The target was an ImmA/IrrE family metallo-endopeptidase from Bacillaceae, possibly a single domain of the full protein. Its binding site combined a surface of β-strands with the neighbouring loops.

Target sequence: MDIKKKVDQLVRTHNTNNPYVIAEAMGIVVRHVPLGNILGFHTRQCRVSLIHVNESLSTEQQIFTCSHEMGHAILHPEVSTPFLKSSTYFSNEKIEKEANEFAIELLLSKEVVNPITVQDAIESYRIPKQLLYKKIYP

Starting design, a 71-residue helical minibinder: MRFYIFRGESDSDFIKKFQYFSPDALEVIIESFEEALDENKDYDSEEIKDLRAFIEALRRLLDYLKEKERQ

Modelled complex:
Amino acid sequence: MDIKKKVDQLVRTHNTNNPYVIAEAMGIVVRHVPLGNILGFHTRQCRVSLIHVNESLSTEQQIFTCSHEMGHAILHPEVSTPFLKSSTYFSNEKIEKEANEFAIELLLSKEVVNPITVQDAIESYRIPKQLLYKKIYP
Amino acid sequence: MRFYIFRGESDSDFIKKFQYFSPDALEVIIESFEEALDENKDYDSEEIKDLRAFIEALRRLLDYLKEKERQ
């Protein structure tokens, strides 16, 4: 599956790369709640699709976390795996790698008027360089 | 396993989804689904039944984890 192509279509359809705006448009409920050491998670049961984001995270990390869980909601709708801080540094699981790729493509989408740079992703969003290597060394 | 299994899932599949959440986190998840159920009247009777069964399964897991903490 070409995750970038899917993200680009999503951004064009909704005229934004803001995951909260896209979630609202798709009927995905996003809640900010106390989750301790869990960054976030996605759960779908019947037609109810929920993204829970840890309320203690910075705004930028909440945006990245919401984007990661949206990756699950769109790519792996039956998966309900908690997103742990260790998974943002390095993950060997394909599903988590795909959700991270989705989040990175969404955040850095060039389909928007003023796309953020790789430097913004590193400095402001604190995304590990390991997750950005395809953007650094294309 | 003592949990009610919802369509297409085994007890182990259900536990795998939720095994890493604390009781406090499970309470929040249960509340979120209860609120979604209360706020959306477009669900048909089968969907409502299925969602209530899922919420009940989460409550049973919550009770199990709380009982395990007492031991």
């Amino acid at each position: 599956m070409d995750i970038k192509k899917k993200v680009d279509q999503l951004v064009r359809t909704h005229n934004t790369n803001n995951p909260y705006v896209i979630a609202e448009a798709m009927g995905i409920v996003v809640r900010h709640v106390p989750l301790g050491n869990i960054l976030g998670f996605h759960t779908r049961q019947c037609r109810v699709s929920l993204i829970h984001v840890n309320e203690s995270l910075s705004t930028e990390q909440q945006i990245f976390t919401c984007s990661h869980e949206m990756g699950h909601a769109i790519l792996h709708p039956e998966v309900s795996t908690p997103f742990l801080k260790s998974s943002t540094y390095f993950s060997n699981e394909k599903i988590e790698k795909e959700a991270n790729e989705f989040a990175i493509e969404l955040l850095l989408s060039k389909e928007v008027v003023n796309p953020i740079t790789v430097q913004d992703a590193i400095e402001s969003y604190r995304i590990p360089k390991q997750l950005l290597y395809k953007k650094i060394y294309p | 396993m003592r949990f009610y299994i919802f369509r297409g899932e085994s007890d182990s599949d259900f536990i795998k989804k939720f095994q890493y959440f604390s009781p406090d986190a499970l309470e929040v998840i249960i509340e979120s689904f209860e609120e979604a159920l209360d706020e959306n009247k477009d669900y048909d009777s089968e969907e409502i039944k299925d969602l209530r069964a899922f919420i009940e399964a989460l409550r049973r897991l919550l009770d199990y984890l709380k009982e395990k903490e007492r031991q």

The strands presented the target's Arg31, Val33, Phe41, Thr43, Gln45, Val48, Leu50 and His52, while the loops added Pro34, Leu35, Ile38, Cys46, Arg47, Ser80, Pro82 and Leu84. Each variant was built on the best design so far and compared with it. All structures and outcomes described here were computed, and none was measured in the laboratory.

The first variant, K17R, was predicted to improve binding. In the binder's first helix, Lys17 had rested against the target's Ser80, whereas arginine formed a hydrogen bond to the backbone of the target's Arg44. Its guanidinium group offers more hydrogen-bond donors than lysine's amine, which may have helped it engage the backbone. Arg17 was carried forward.

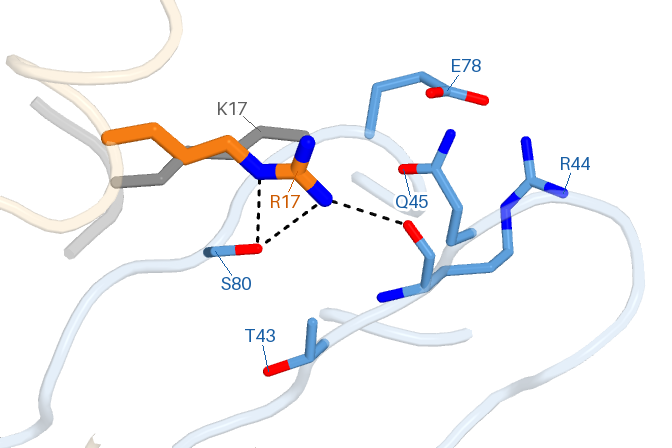
K17R near the target's Arg44 and Ser80, with the old side chain in gray, the new one in orange and target residues in blue. Here and below, any dashes link polar atoms that lie close in one sampled model; the text counts only contacts that most of the models share.

F54T, in the third helix, was predicted to impair binding severely. Phe54 had lain against the target's Gln45, and with threonine the binder could no longer be placed reliably. A flat ring can cover a glutamine side chain in a way that short, branched threonine cannot, although it may also have supported the binder's own fold. Phe54 stayed.

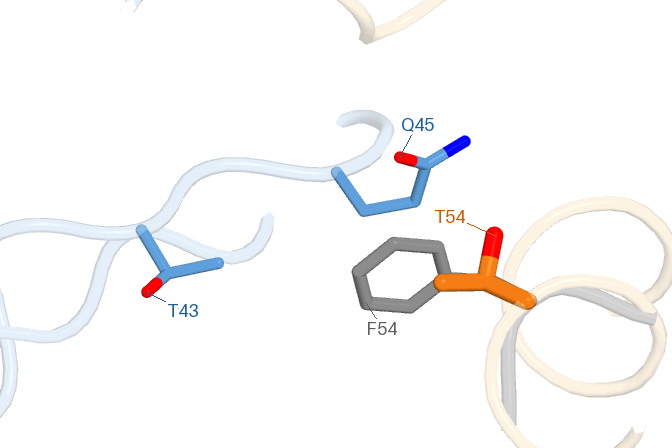
F54T, laid onto the earlier design's pose, beside the target's Thr43 and Gln45.

For R17K/D42E, the prediction was impaired binding. Lysine returned to the target's Ser80, giving up the hydrogen bond to Arg44. In a binder loop, Glu42 kept the backbone hydrogen bond that Asp42 had made to the target's Arg47. Since K17R alone had been favorable, its reversal was the likelier cause. Neither mutation was kept.

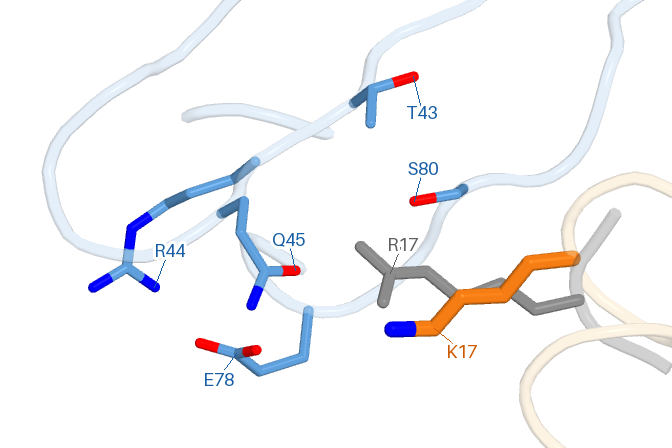
R17K with the target's Arg44 and Ser80.

S32M/D50H greatly impaired predicted binding and left the binder's placement uncertain. Ser32, in the second helix, had hydrogen-bonded to the target's Arg31 and His52. Asp50, in the third, had hydrogen-bonded to the target's Gln45 and touched Cys46. Both small polar residues gave way to larger ones, so crowding or lost hydrogen bonds at either position could have been responsible. The pair was discarded.

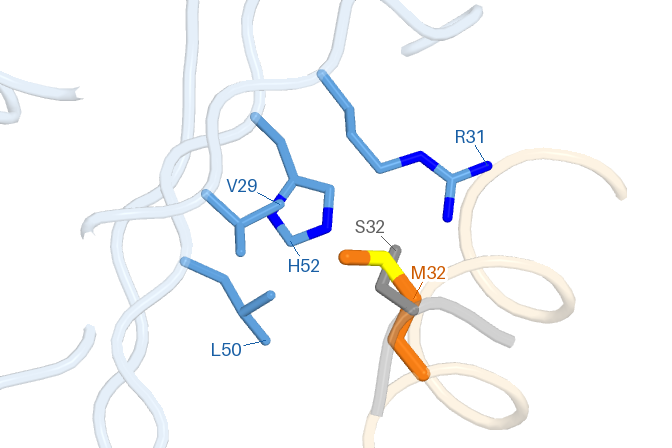
S32M among the target's Arg31, Leu50 and His52.

V28H/F33W, both in the second helix, was predicted to improve binding. Val28 had touched the target's Val33 and His52, while histidine met Val33 and Pro34. Trp33 occupied the same patch as Phe33, formed by the target's Thr43, Gln45, Val48 and Leu50, and its larger ring may have covered it more fully. Nearby, the binder's Phe18 gained contact with Phe41, and Phe21 traded Pro82 for Leu35 and Ile38. The mutations could not be credited separately, and both entered the best design so far.

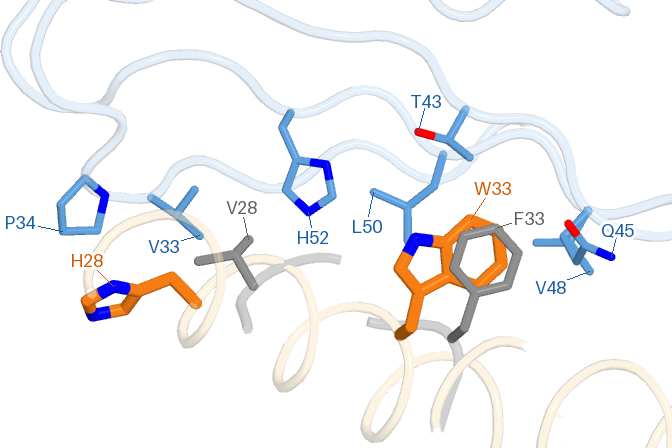
V28H and F33W with the target's Val33, Pro34, Thr43, Gln45, Val48 and Leu50.

With F18Q/Y20H, binding was predicted to be strongly impaired. Phe18, in the first helix, had packed against the target's Phe41, but glutamine found no lasting partner. In the following loop, Tyr20 had touched the target's Leu84, whereas histidine turned to Ile38. Losing a contact between aromatic rings was a plausible cost, though the two mutations were not separated. Both were rejected.

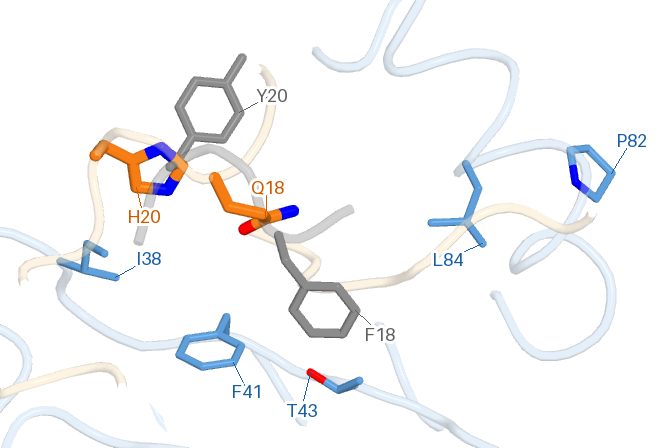
F18Q and Y20H near the target's Ile38, Phe41 and Leu84.

F21L left predicted binding about the same. From its loop, Phe21 had reached the target's Leu35, Ile38 and Phe41, while leucine retained only Phe41. The binder's Phe18 picked up Thr43 and its Ile29 picked up Phe41, perhaps compensating. A smaller hydrophobic side chain thus seemed adequate, but with no gain Phe21 remained.

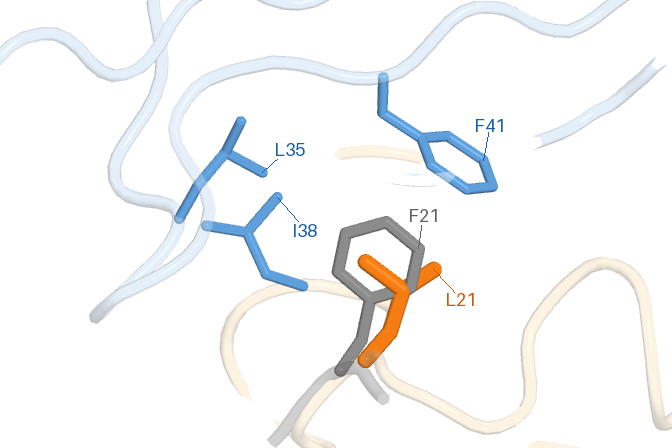
F21L facing the target's Leu35, Ile38 and Phe41.

E35Q was likewise predicted to make little difference. Glu35, in the second helix, had formed a salt bridge with the target's Arg31, which neutral glutamine only grazed. Exposed salt bridges often contribute little because water competes for both charges, and that may have applied here. Glutamate was retained.

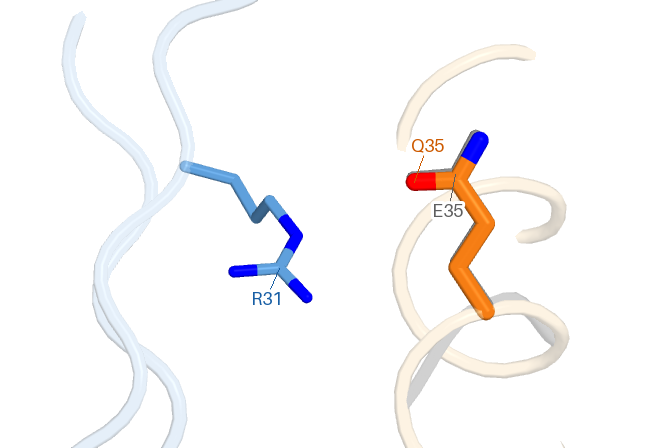
E35Q beside the target's Arg31.

S32H was predicted to impair binding. Histidine preserved serine's hydrogen bond to the target's His52 and still touched Arg31, but exchanged Leu50 for Val33. Elsewhere, the binder's Ile29, Asp50 and Leu51 lost contact with Leu35, Cys46 and Val48, respectively. The bulkier ring may have nudged the binder out of its close fit, so that keeping the hydrogen bond was not enough. Ser32 stayed.

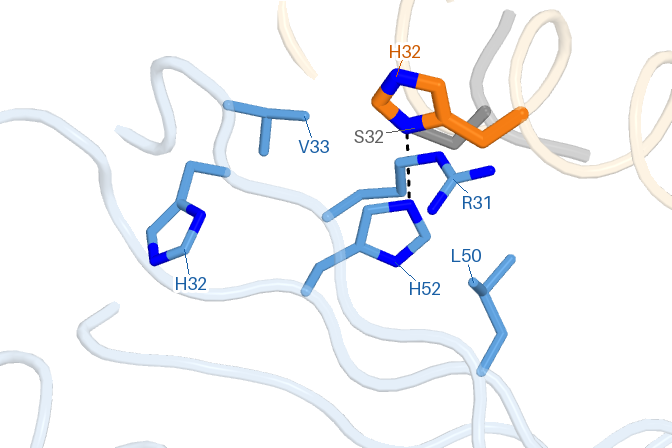
S32H among the target's Arg31, Val33, Leu50 and His52.

A large impairment of binding was predicted for R17H/H28I. By this stage Arg17 was modelled hydrogen-bonding to the target's Ser80, and histidine bonded to that residue's backbone. Ile28 touched the target's Val33 and Pro34, just as His28 had. The binder's Trp33 gained a hydrogen bond to Thr43, while Leu51 lost Val48 and Phe54 lost Thr43. These modest shifts did not explain so large an effect, and the variant was set aside.

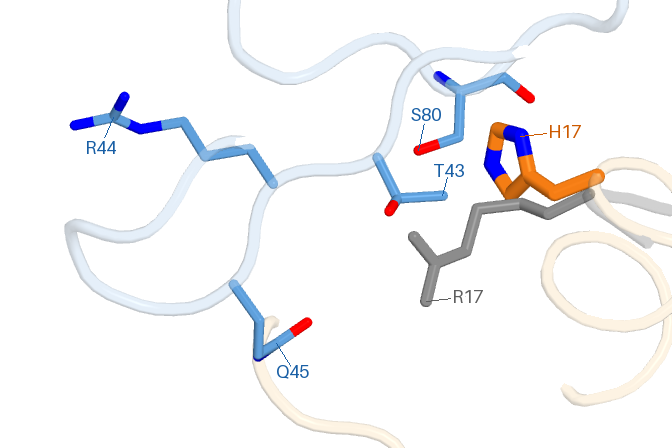
R17H near the target's Arg44 and Ser80.

F21S/A25K sharply impaired predicted binding. Serine made no persistent contact with the target, abandoning Leu35, Ile38 and Phe41. Lys25, in the second helix, still touched the target's Leu35 as alanine had, but brought bulk and charge to a nonpolar surface. Given that leucine had been tolerated at position 21, the loss of hydrophobic character there was a reasonable suspect, though lysine could have contributed. Neither was adopted.

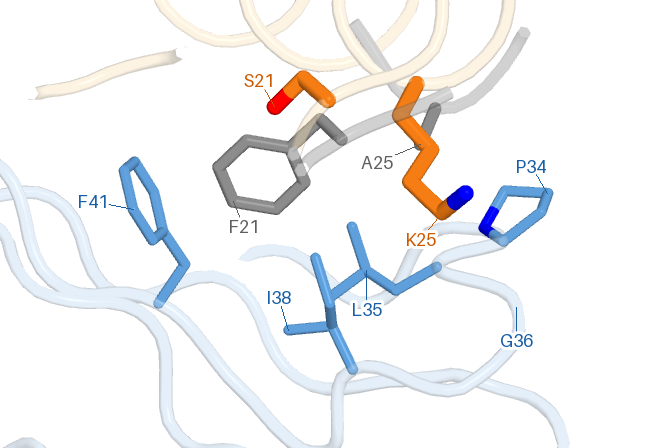
F21S and A25K with the target's Leu35, Ile38 and Phe41.

I48T had no appreciable effect on predicted binding. Neither isoleucine nor threonine at this third-helix position engaged the target consistently, which probably explained the tolerance. The binder's Phe54 lost its contact with Thr43 at no evident cost. Ile48 was left in place.

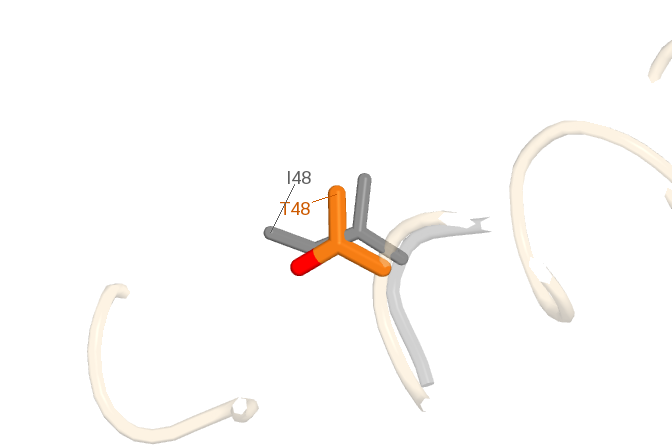
I48T, with no target residue close enough to be drawn.

H28F/W33L was predicted to impair binding heavily, and no reliable arrangement of the complex emerged. His28 had met the target's Val33 and Pro34, and Trp33 had spanned Thr43, Gln45, Val48 and Leu50. Leucine, though hydrophobic, may have been too small for that broad patch, or phenylalanine may have fitted poorly at position 28. Both mutations were dropped.

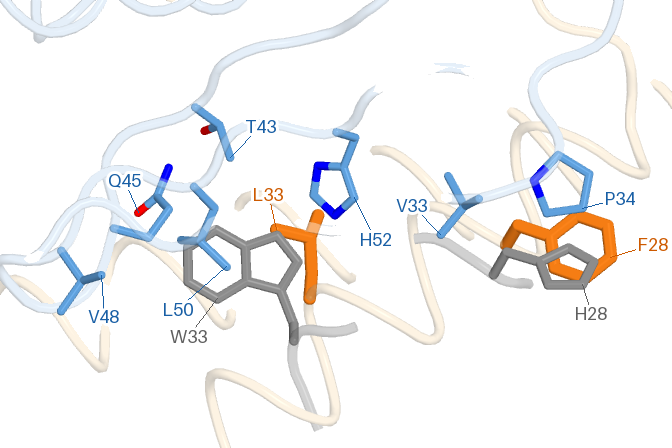
H28F and W33L with the target's Val33, Pro34, Thr43, Gln45, Val48 and Leu50.

Predicted binding was essentially unchanged by Y20P. Tyrosine had touched the target's Leu84, while proline lay against Pro82, which the binder's Phe21 now also reached. This loop position apparently did not need an aromatic ring, making Phe18 the stronger suspect in the earlier F18Q/Y20H result. Proline was not carried forward.

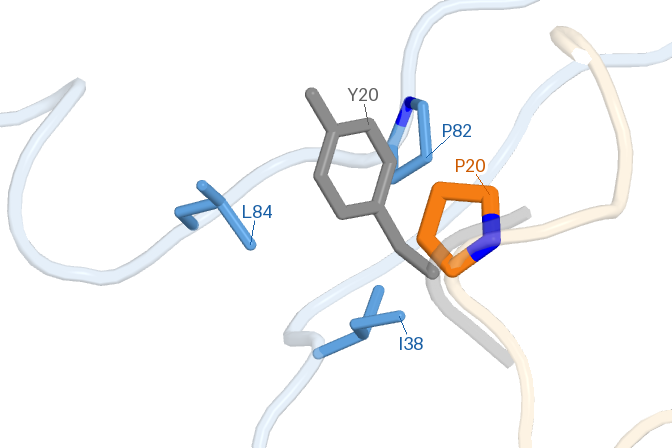
Y20P near the target's Pro82 and Leu84.

For W33H/D42Q, binding was predicted to be greatly impaired. His33 hydrogen-bonded to the target's Thr43 and still touched Leu50, but lacked tryptophan's contacts with Gln45 and Val48. The binder's Leu51 lost those same partners. Asp42 had only brushed the target's Arg47, and glutamine drifted clear. The smaller, more polar ring at position 33 therefore seemed the likelier cause, despite its new hydrogen bond. The pair was rejected.

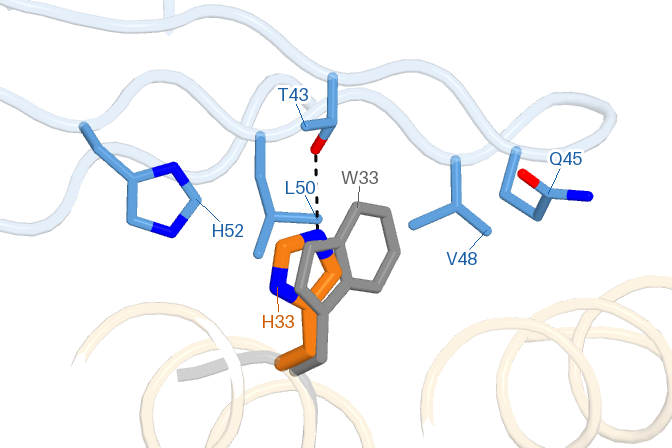
W33H over the target's Thr43, Gln45, Val48 and Leu50.

S32E/E39I also brought a large predicted impairment of binding. Glu32 formed a salt bridge with the target's Arg31 but gave up serine's hydrogen bond to His52 and its contact with Leu50. Further along the second helix, Ile39 lost the salt bridge that Glu39 had made to Arg31, and the binder's Glu35 lost its own. Crowding at position 32 would fit the methionine and histidine variants, but the lost bridges may have mattered too. Neither mutation was retained.

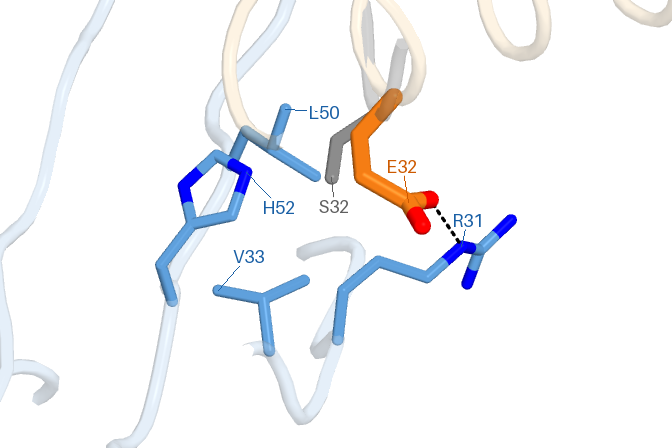
S32E among the target's Arg31, Leu50 and His52.

Y20Q/Y43L, altering two binder loops, was predicted to improve binding. Tyr20 had rested on the target's Leu84, whereas glutamine only skimmed Ile38, Pro82 and Leu84. Leu43 kept tyrosine's contact with the target's Val48, a natural partner for an aliphatic side chain. Meanwhile the binder's Leu51 lost Val48 and Phe54 lost Thr43. The contacts did not account for the gain or assign it to either mutation. This became the best design so far.

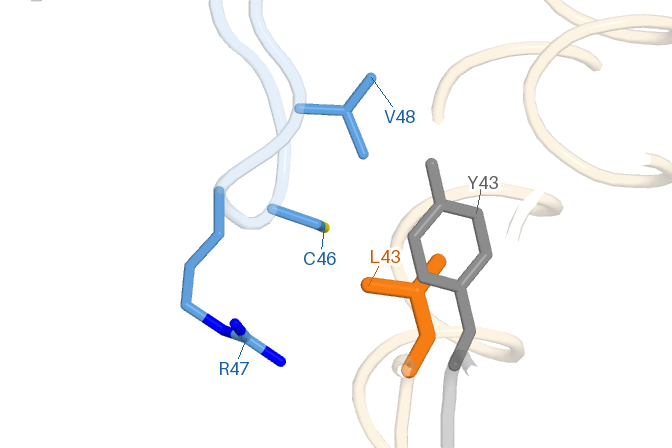
Y43L beside the target's Cys46, Arg47 and Val48.

Y4F/F54R was predicted to impair binding markedly. Near the binder's N-terminus, Tyr4 had made glancing contact with the target's Gln45, while phenylalanine settled against Cys46. Arg54 hydrogen-bonded to the target's Gln45 in place of the ring packing supplied by Phe54. Taken with F54T, this suggested that position 54 needed nonpolar bulk, although Y4F was never examined alone. The variant was discarded.

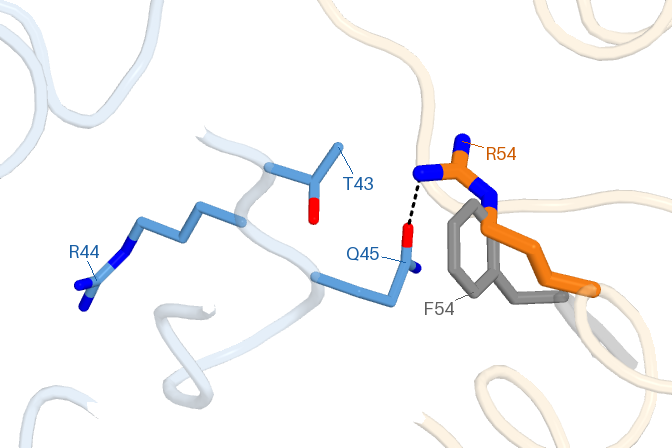
F54R near the target's Thr43 and Gln45.

The best design overall carried K17R/Y20Q/V28H/F33W/Y43L. It was predicted to bind far better than the starting design, with a confidently modelled interface.

Final sequence: MRFYIFRGESDSDFIKRFQQFSPDALEHIIESWEEALDENKDLDSEEIKDLRAFIEALRRLLDYLKEKERQ

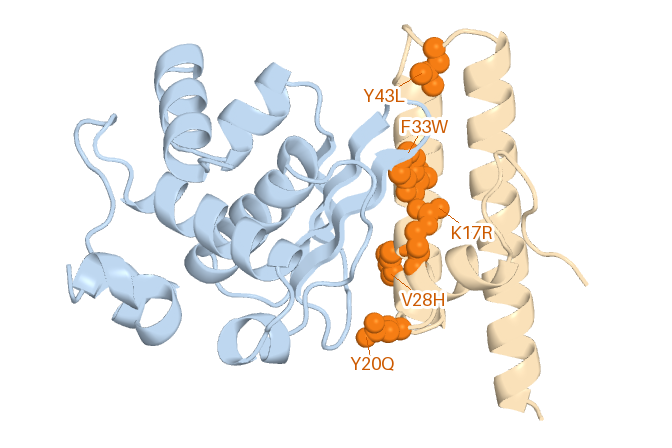
The final complex, with the target in pale blue, the binder in pale orange and side chains that differ from the start as orange spheres.

For this target, the predictions favored broad side chains lying across the strands. Chief among them were an aromatic residue at binder position 33, tryptophan in the best design, over the target's Thr43, Gln45, Val48 and Leu50, and Phe54 against Gln45. On the neighbouring patch, they favored Phe18 against the target's Phe41 and a hydrophobic residue at position 21, either phenylalanine or leucine. The evidence for positions 18 and 33 came from paired mutations and was correspondingly less direct.

Around this core, the models preferred arginine at binder position 17, within reach of the target's Arg44 backbone or Ser80, and a small serine at position 32, hydrogen-bonded to the target's His52. His28 beside the target's Val33 and Pro34, and Leu43 beside Val48, each arrived as part of a favorable pair. Binder positions 20, 35 and 48 tolerated change.

The predictions argued against enlarging position 32 and against small or polar replacements at positions 18, 21, 33 and 54. Variants that gained a hydrogen bond or salt bridge while giving up existing packing were repeatedly predicted to bind less well.